Designing a minibinder against ribosomal protein uS8

The starting design is a helical minibinder of 82 residues, and its target is the small ribosomal subunit protein uS8 from the Parcubacteria group.

Target sequence: MTDPISDLLTRIRNGYRARKPLIVLPHSELKEGILRLLEARRYIGGFEKKGRRIRKFLEVKLHYEDSAPALHGIRRISKPSRRIYLGADDIRPVRQGYGFLIVSTSKGLLSGEEARKGRVGGEVIAEVW

Starting binder sequence: QPPLTAEEIAKEALSQKDLMSPNSLIIKALLMIMDNLGIDSFEDAQEVLRNDPAFKGLLPYYEKAVKSPEFKEMIKSFEEAQ

Predicted complex (target, then binder):
Amino acid sequence: MTDPISDLLTRIRNGYRARKPLIVLPHSELKEGILRLLEARRYIGGFEKKGRRIRKFLEVKLHYEDSAPALHGIRRISKPSRRIYLGADDIRPVRQGYGFLIVSTSKGLLSGEEARKGRVGGEVIAEVW
Amino acid sequence: QPPLTAEEIAKEALSQKDLMSPNSLIIKALLMIMDNLGIDSFEDAQEVLRNDPAFKGLLPYYEKAVKSPEFKEMIKSFEEAQ
Repeated sequence: MTDPISDLLTRIRNGYRARKPLIVLPHSELKEGILRLLEARRYIGGFEKKGRRIRKFLEVKLHYEDSAPALHGIRRISKPSRRIYLGADDIRPVRQGYGFLIVSTSKGLLSGEEARKGRVGGEVIAEVW
Repeated sequence: QPPLTAEEIAKEALSQKDLMSPNSLIIKALLMIMDNLGIDSFEDAQEVLRNDPAFKGLLPYYEKAVKSPEFKEMIKSFEEAQ
């Protein structure tokens, strides 16, 4: 397991598949940034950083609407074996506007829309819908 | 705030048994054992969970978790993050 971003996505998908309200993940600043974008768009209910000693972790509240997962899918785009970078003008709406891209930029993790409006490009991390 | 006791850890973990999968529940219990009881590895934390009577109520969930390949993947992800 060498890709922490793919691990995060797997934990989220497995949590929704098990239909549980809470999951846990190892902490990292990158994962916090991804979770903030998901929370802002109501794909998750929130998260909390926990732990005081050697193993800090994130507890994530999954979000369901009418007994269905609020997050329908999430896909890794840029991978360690093949990185994908786009300039701001090349970042386009996904799924006809019903999802969003997560982009790692010099200004931090942004949605594709935020990156385009801010005129920054970056590494396209994942697609969420 | 002072560290939790084994009994307090077990009580908190069991209070969340319906909110988490067995995998997540046991991972969190092991993290709490390490954080509060001075245990520094998942292997040693599992030994504590299996043998200390305070955690008897968690054993059915532990048995389910260890049968799951995802449980081992989760432990590895926590070990690699540090």

All structures and outcomes here are computed, and every effect on binding is a prediction, not a measurement.

The binder's second helix lies across target strand residues V24 and F57 and reaches the basic target loop from G51 to R55. Binder L19 and M20 hold one edge at target L22, while the fifth helix runs from target R11 to P26. Each mutant is made from the running best, initially this design, and compared with it. Mutations always refer to the binder.

The first mutant combines S24I and G38T. Serine 24, in the second helix, grazes target I23 and V24, and the loop glycine lies lightly against target R53. The mutant ranks far lower, and the model cannot place it reliably on the target. Both new side chains are beta-branched and may crowd the site or strain the backbone, but their effects cannot be separated.

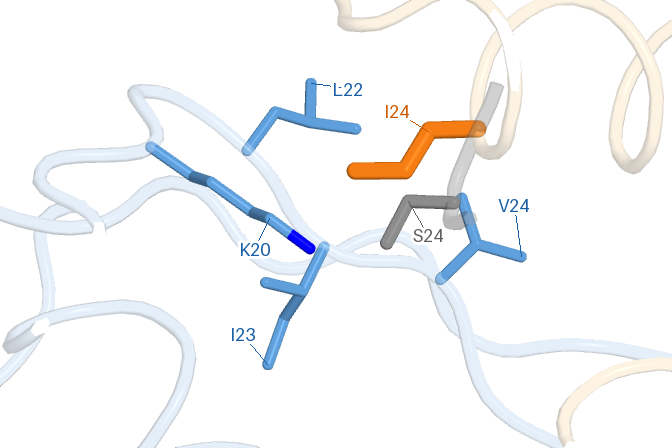
S24I beside target I23 and V24, with the old side chain gray, the new one orange and target residues blue. Here and below, any dashes link polar atoms that lie close in one sampled model; a bond that most other predictions lack is treated as absent in the text.

Next come E80D and A81S in the fifth helix, where the glutamate brushes target M1 and the alanine rests on target P26. The pair ranks higher and is carried forward. D80 now skims target T2, and S81 stays against the proline. These small shifts explain little, and neither mutation can be credited alone.

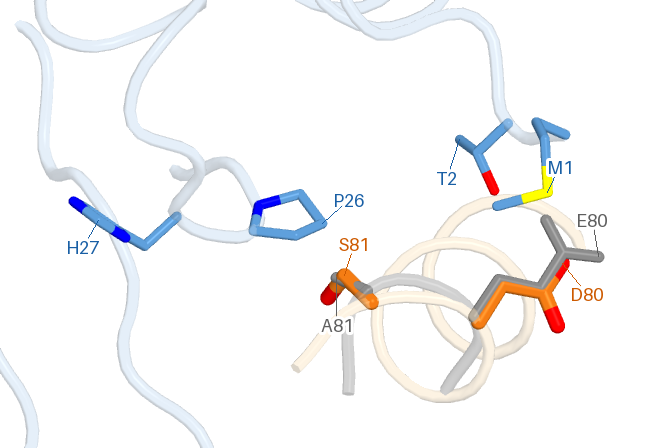
E80D and A81S with target M1, T2, P26 and H27.

M74D replaces a fifth-helix methionine that lies against target R11. This mutant ranks lower. The aspartate forms a salt bridge with that arginine, and binder S77 gains a hydrogen bond to it, but binder E70 loses its own bridge and packing there, and binder I27 leaves target V24. The new charge seems to compete for an arginine that already has partners, while giving up nonpolar cover.

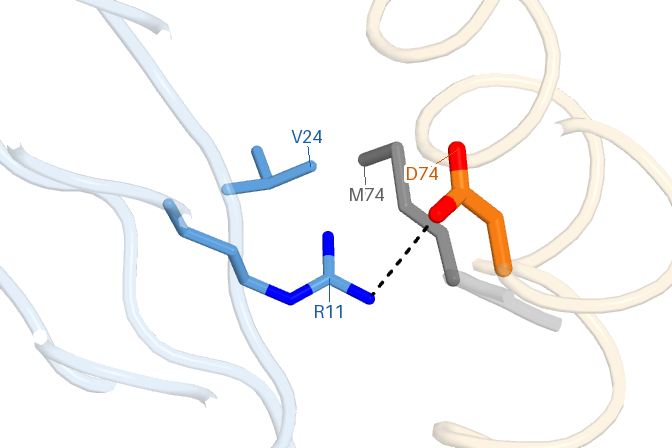
M74D with target R11 and V24.

M20D and S24W are tested together. The loop methionine contacts target L22 and E59, and the serine sits at the edge of target I23 and V24. The ranking is far lower, with no dependable binding geometry. An aspartate could be repelled by target E59, and a tryptophan could be too large for its site; either might be enough.

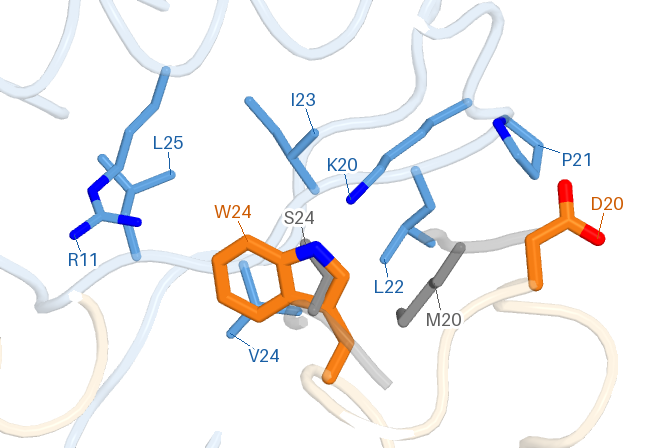
S24W and M20D among target residues K20 to L25 and R11.

Q82M changes the binder's last residue, which has only glancing contact with target H27, I54 and R55. The ranking holds about level, and the glutamine stays. Methionine settles against target R55, but binder M34 loses its backbone hydrogen bond to target R53, and binder D35 loses its hold on target G51 and its salt bridge to target R52. Gain and losses may cancel.

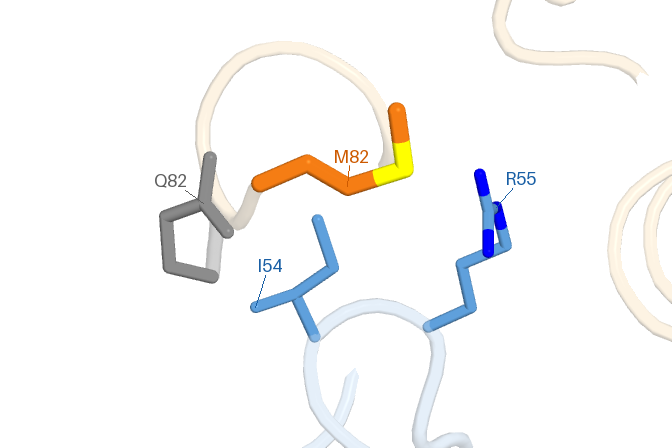
Q82M beside target I54 and R55.

F78S alters a fifth-helix residue whose ring nestles among target L25, P26 and F57 and which makes a backbone hydrogen bond with target R55. The mutant ranks far lower, and its position on the target becomes uncertain. Serine cannot cover the same hydrophobic patch, so this single mutation suggests that the ring is an anchor.

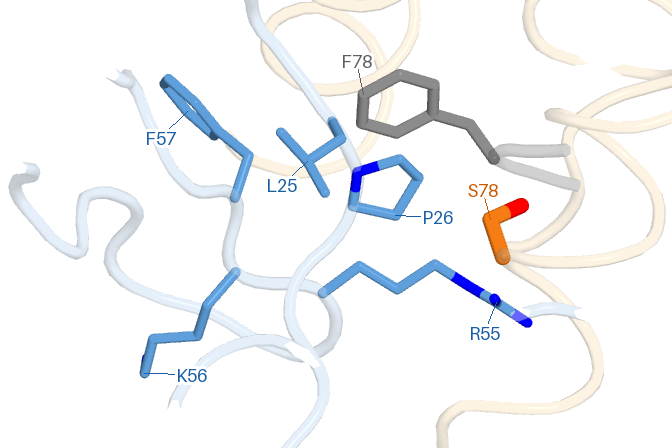
F78S with target L25, P26, R55 and F57.

In the loop before the second helix, S21N replaces a serine that just reaches target K20. It ranks lower. The asparagine extends toward target N14 and A18 as well, but all of its contacts are faint, and they give no clear reason for the decline.

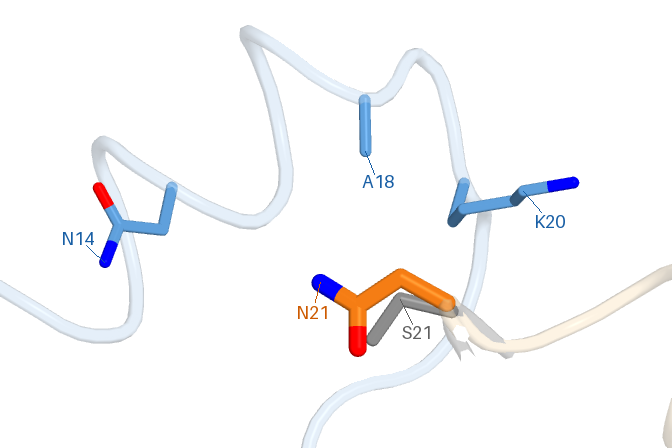
S21N near target N14, A18 and K20.

L31H changes the second-helix leucine that sits against target R55 and F57. The result ranks far lower. Histidine touches the same residues, yet binder F78 loses target F57, binder D35 loses its salt bridge to target R52, and binder E70 no longer lies against target R11. A flat, polar ring probably fits this spot poorly and unsettles the surrounding interface.

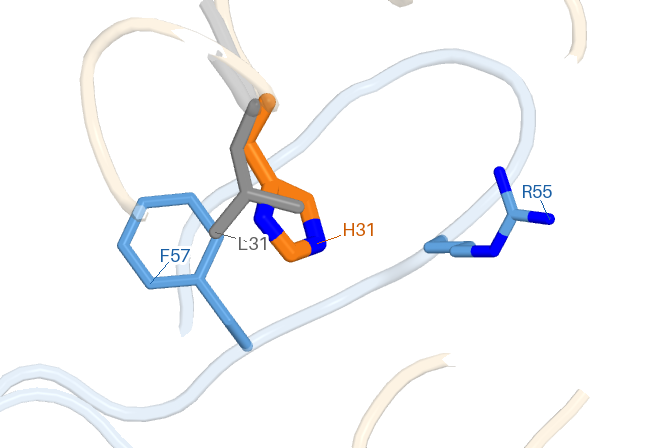
L31H against target R55 and F57.

The next mutant carries L19Q and K28R. The leucine, in the first helix, contacts target P21 and L22 and shares a backbone hydrogen bond with the latter. The lysine, in the second, lies over target V24 and F57 and pairs with target E59, close to the like charge of target K50. Together they rank far lower. The backbone bond and salt bridge survive, but Q19 loses its packing with target L22, R28 leaves target F57, and binder M20 leaves target E59. Lost nonpolar contact is a plausible cause, though it cannot be assigned to one mutation.

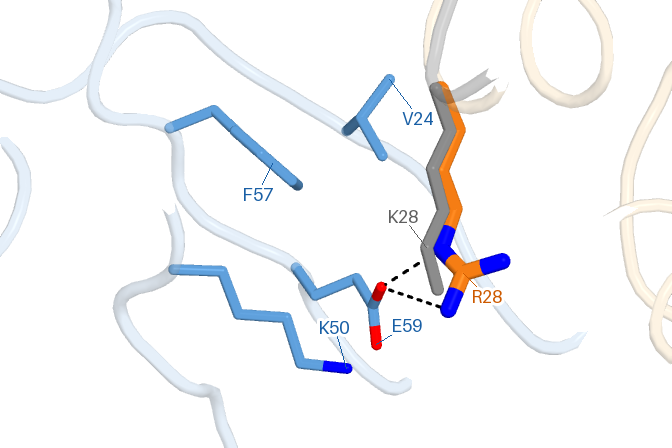
K28R with target V24, K50, F57 and E59.

D52N removes a negative charge from a binder loop that has no persistent contact with the target. The mutant ranks higher and becomes the running best. The asparagine also stays clear of the target, so the contacts do not explain the gain. An effect on the binder's own fold or overall charge is possible.

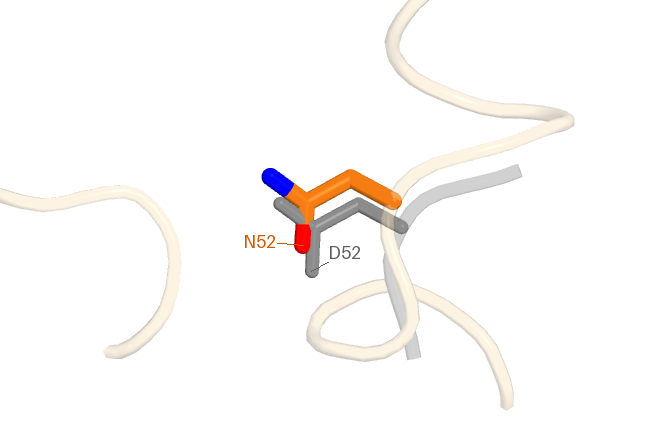
D52N, with no target residue near enough to be drawn.

E79Y replaces a fifth-helix glutamate at the fringe of target R55. This one ranks lower. The tyrosine leans on the arginine, but neighboring binder F78 loses its backbone hydrogen bond to that residue. The added packing apparently fails to make up for this, and removing an acid near an arginine may also have a cost.

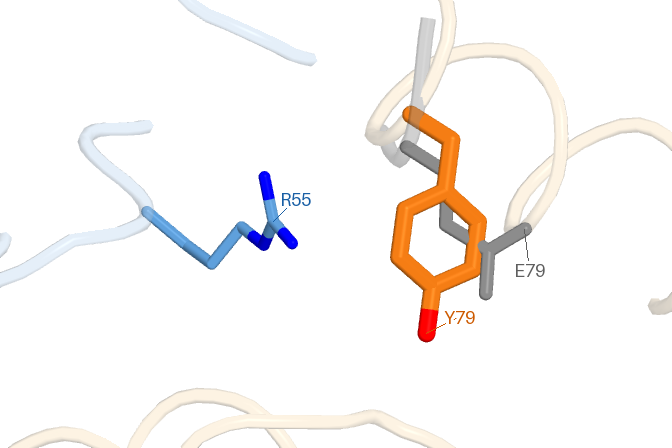
E79Y beside target R55.

L19M changes the leucine against target P21 and L22, this time alone. The ranking is essentially unchanged, and leucine is retained. Methionine preserves the same packing and backbone hydrogen bond, as might be expected of a flexible nonpolar side chain of similar size.

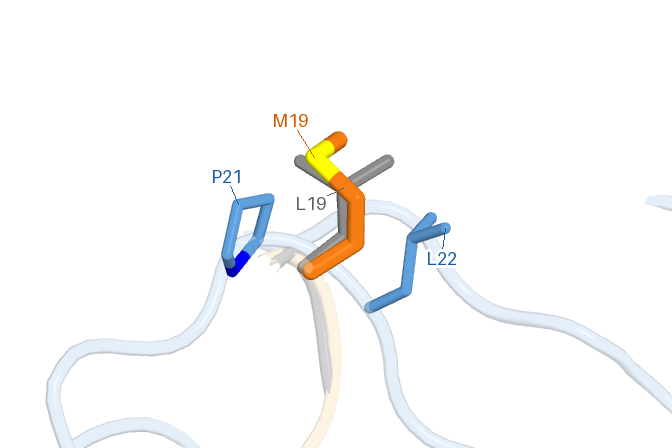
L19M against target P21 and L22.

Nearby in the first helix, Q16I replaces a glutamine that lightly meets target L22 and E59. The mutant ranks about the same and is set aside. Isoleucine makes no lasting target contact, and binder K28 slips off target F57. Position 16 appears to contribute little.

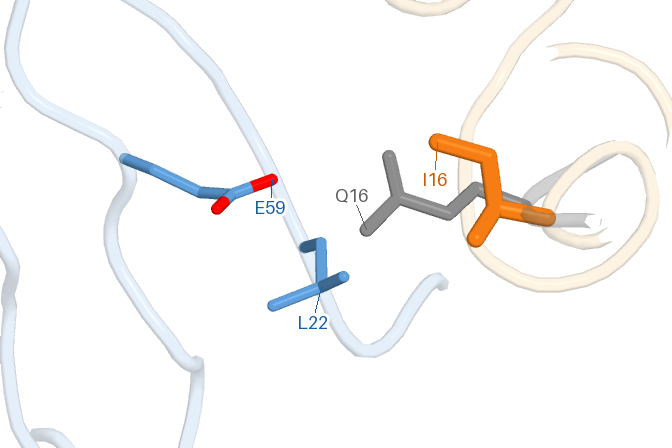
Q16I near target L22 and E59.

L19W puts a tryptophan in place of the leucine that contacts target P21 and L22. It ranks lower. The packing partners and backbone hydrogen bond remain, so the contacts alone do not show why. Since methionine is tolerated, the large, rigid ring may simply be a poorer shape for this site.

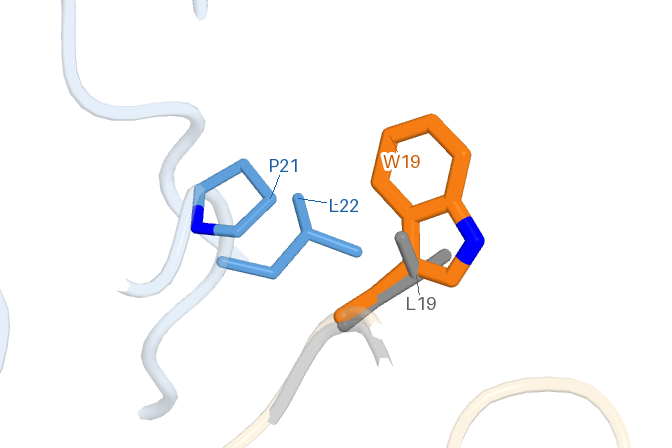
L19W against target P21 and L22.

S24N changes only the serine that grazes target I23 and V24. The mutant ranks higher and is adopted as the running best. Asparagine fits against both residues and forms a hydrogen bond to the backbone of target V24, while binder K28 gains contact with that valine. The amide seems long enough to reach a backbone group on the target strand. Isoleucine and tryptophan would not offer the same geometry, although each was tested only alongside another mutation.

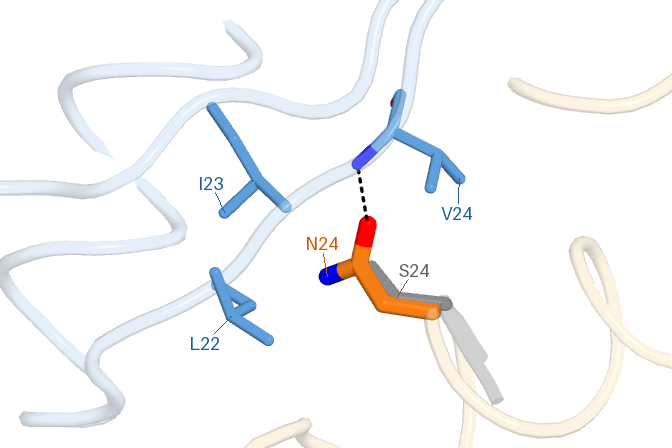
S24N with target L22, I23 and V24.

L14E in the first helix is paired with V66I in the fourth, and neither original residue has sustained contact with the target. The ranking hardly moves, and the pair is dropped. The replacements also remain away from the interface, which is consistent with their small combined effect.

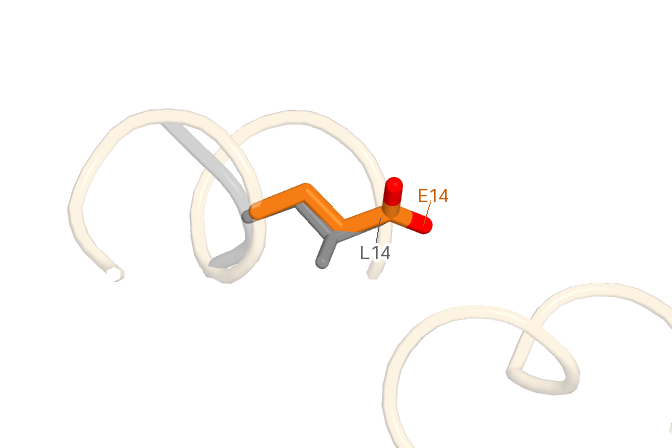
L14E, with no target residue close enough to appear.

K28D and E73D alter charged contacts on different helices. The lysine bridges to target E59 and covers target V24 and F57, while the glutamate bridges to target R11. This mutant ranks far lower and yields no trustworthy complex. D28 would set an acid beside target E59, and the shorter D73 might fall short of its arginine. Charge reversal is the more drastic change, but it is not isolated here.

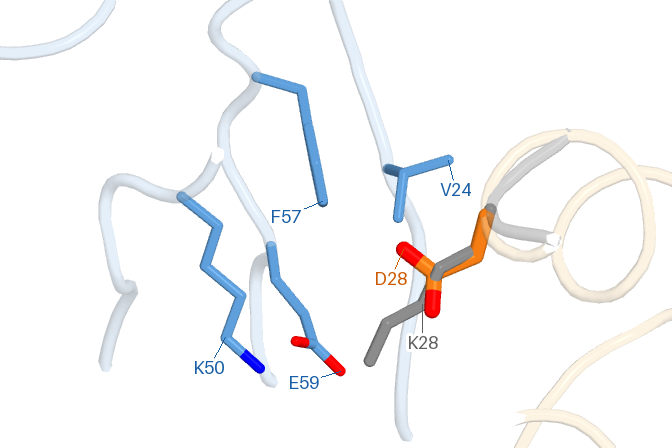
K28D laid onto the pose of the running best, with target V24, K50, F57 and E59.

D18E and D40E each lengthen an acid. D18, in the first helix, skirts target K20 and P21, while the loop residue D40 forms a salt bridge with target R53 and touches target I54. The mutant ranks about even and is not kept. E18 remains peripheral, and E40 retains only a slight contact with target R53, which suggests that this salt bridge is dispensable in this setting.

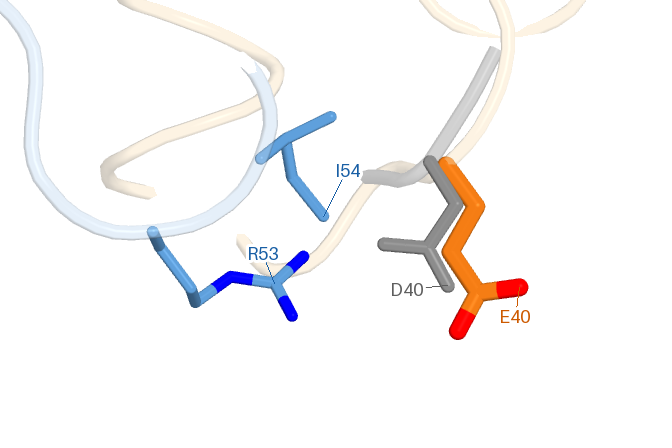
D40E near target R53 and I54.

L31F places an aromatic ring where the leucine meets target R55 and F57. It ranks far lower. Phenylalanine additionally reaches target K56, and binder F78 picks up target V24. However, binder K28 leaves that valine, binder M34 loses its backbone hydrogen bond to target R53, and binder D35 leaves target G51. Both rings tried here disturb other contacts, so leucine's shape probably matters, beyond its hydrophobicity.

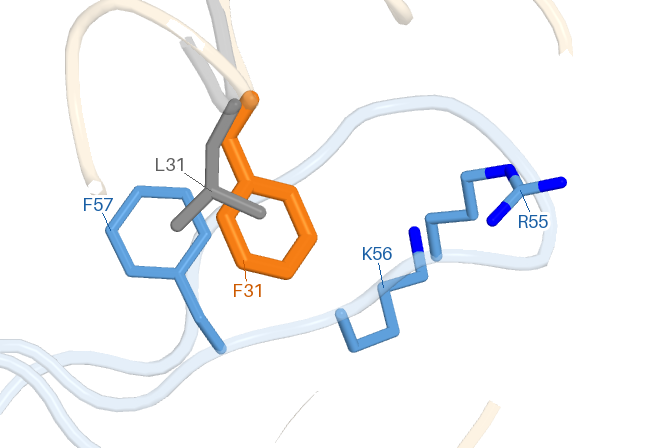
L31F with target R55, K56 and F57.

The best design overall carries S24N, D52N, E80D and A81S. It ranks far higher than the starting design, and its interface is predicted with confidence.

Final binder sequence: QPPLTAEEIAKEALSQKDLMSPNNLIIKALLMIMDNLGIDSFEDAQEVLRNNPAFKGLLPYYEKAVKSPEFKEMIKSFEDSQ

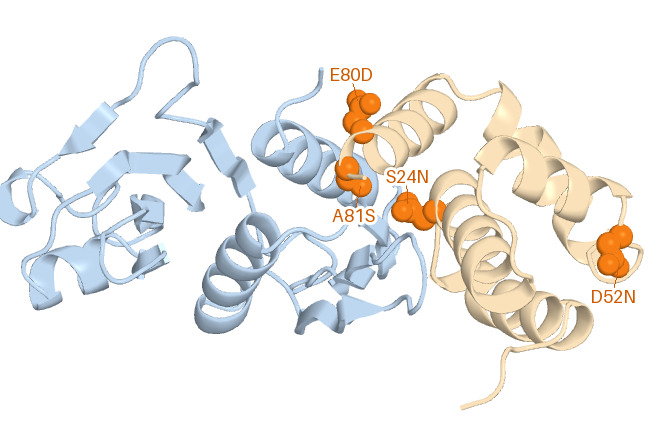
The final complex, with the target pale blue, the binder pale orange and the side chains that differ from the start as orange spheres.

For this target, the predictions favor a closely fitted nonpolar center around target F57, with leucine at binder position 31 and phenylalanine at 78, the latter also covering target L25 and P26. Along the target strand from L22 to V24, they favor leucine or methionine at binder position 19 and asparagine at 24 to bond with the target backbone. Binder M20 and K28 are worth keeping near target E59, though both were changed only in paired mutations.

Acids on the binder meet the target's arginines, with E70 and E73 at target R11 and, untested, D35 at target R52. Binder position 74 is predicted to do better as methionine than as a further acid. The modelled results argue against rings at binder position 31, serine at 78, asparagine at 21, tryptophan at 19 and tyrosine at 79. They also suggest that a new contact is worth little if it displaces those already holding the interface together.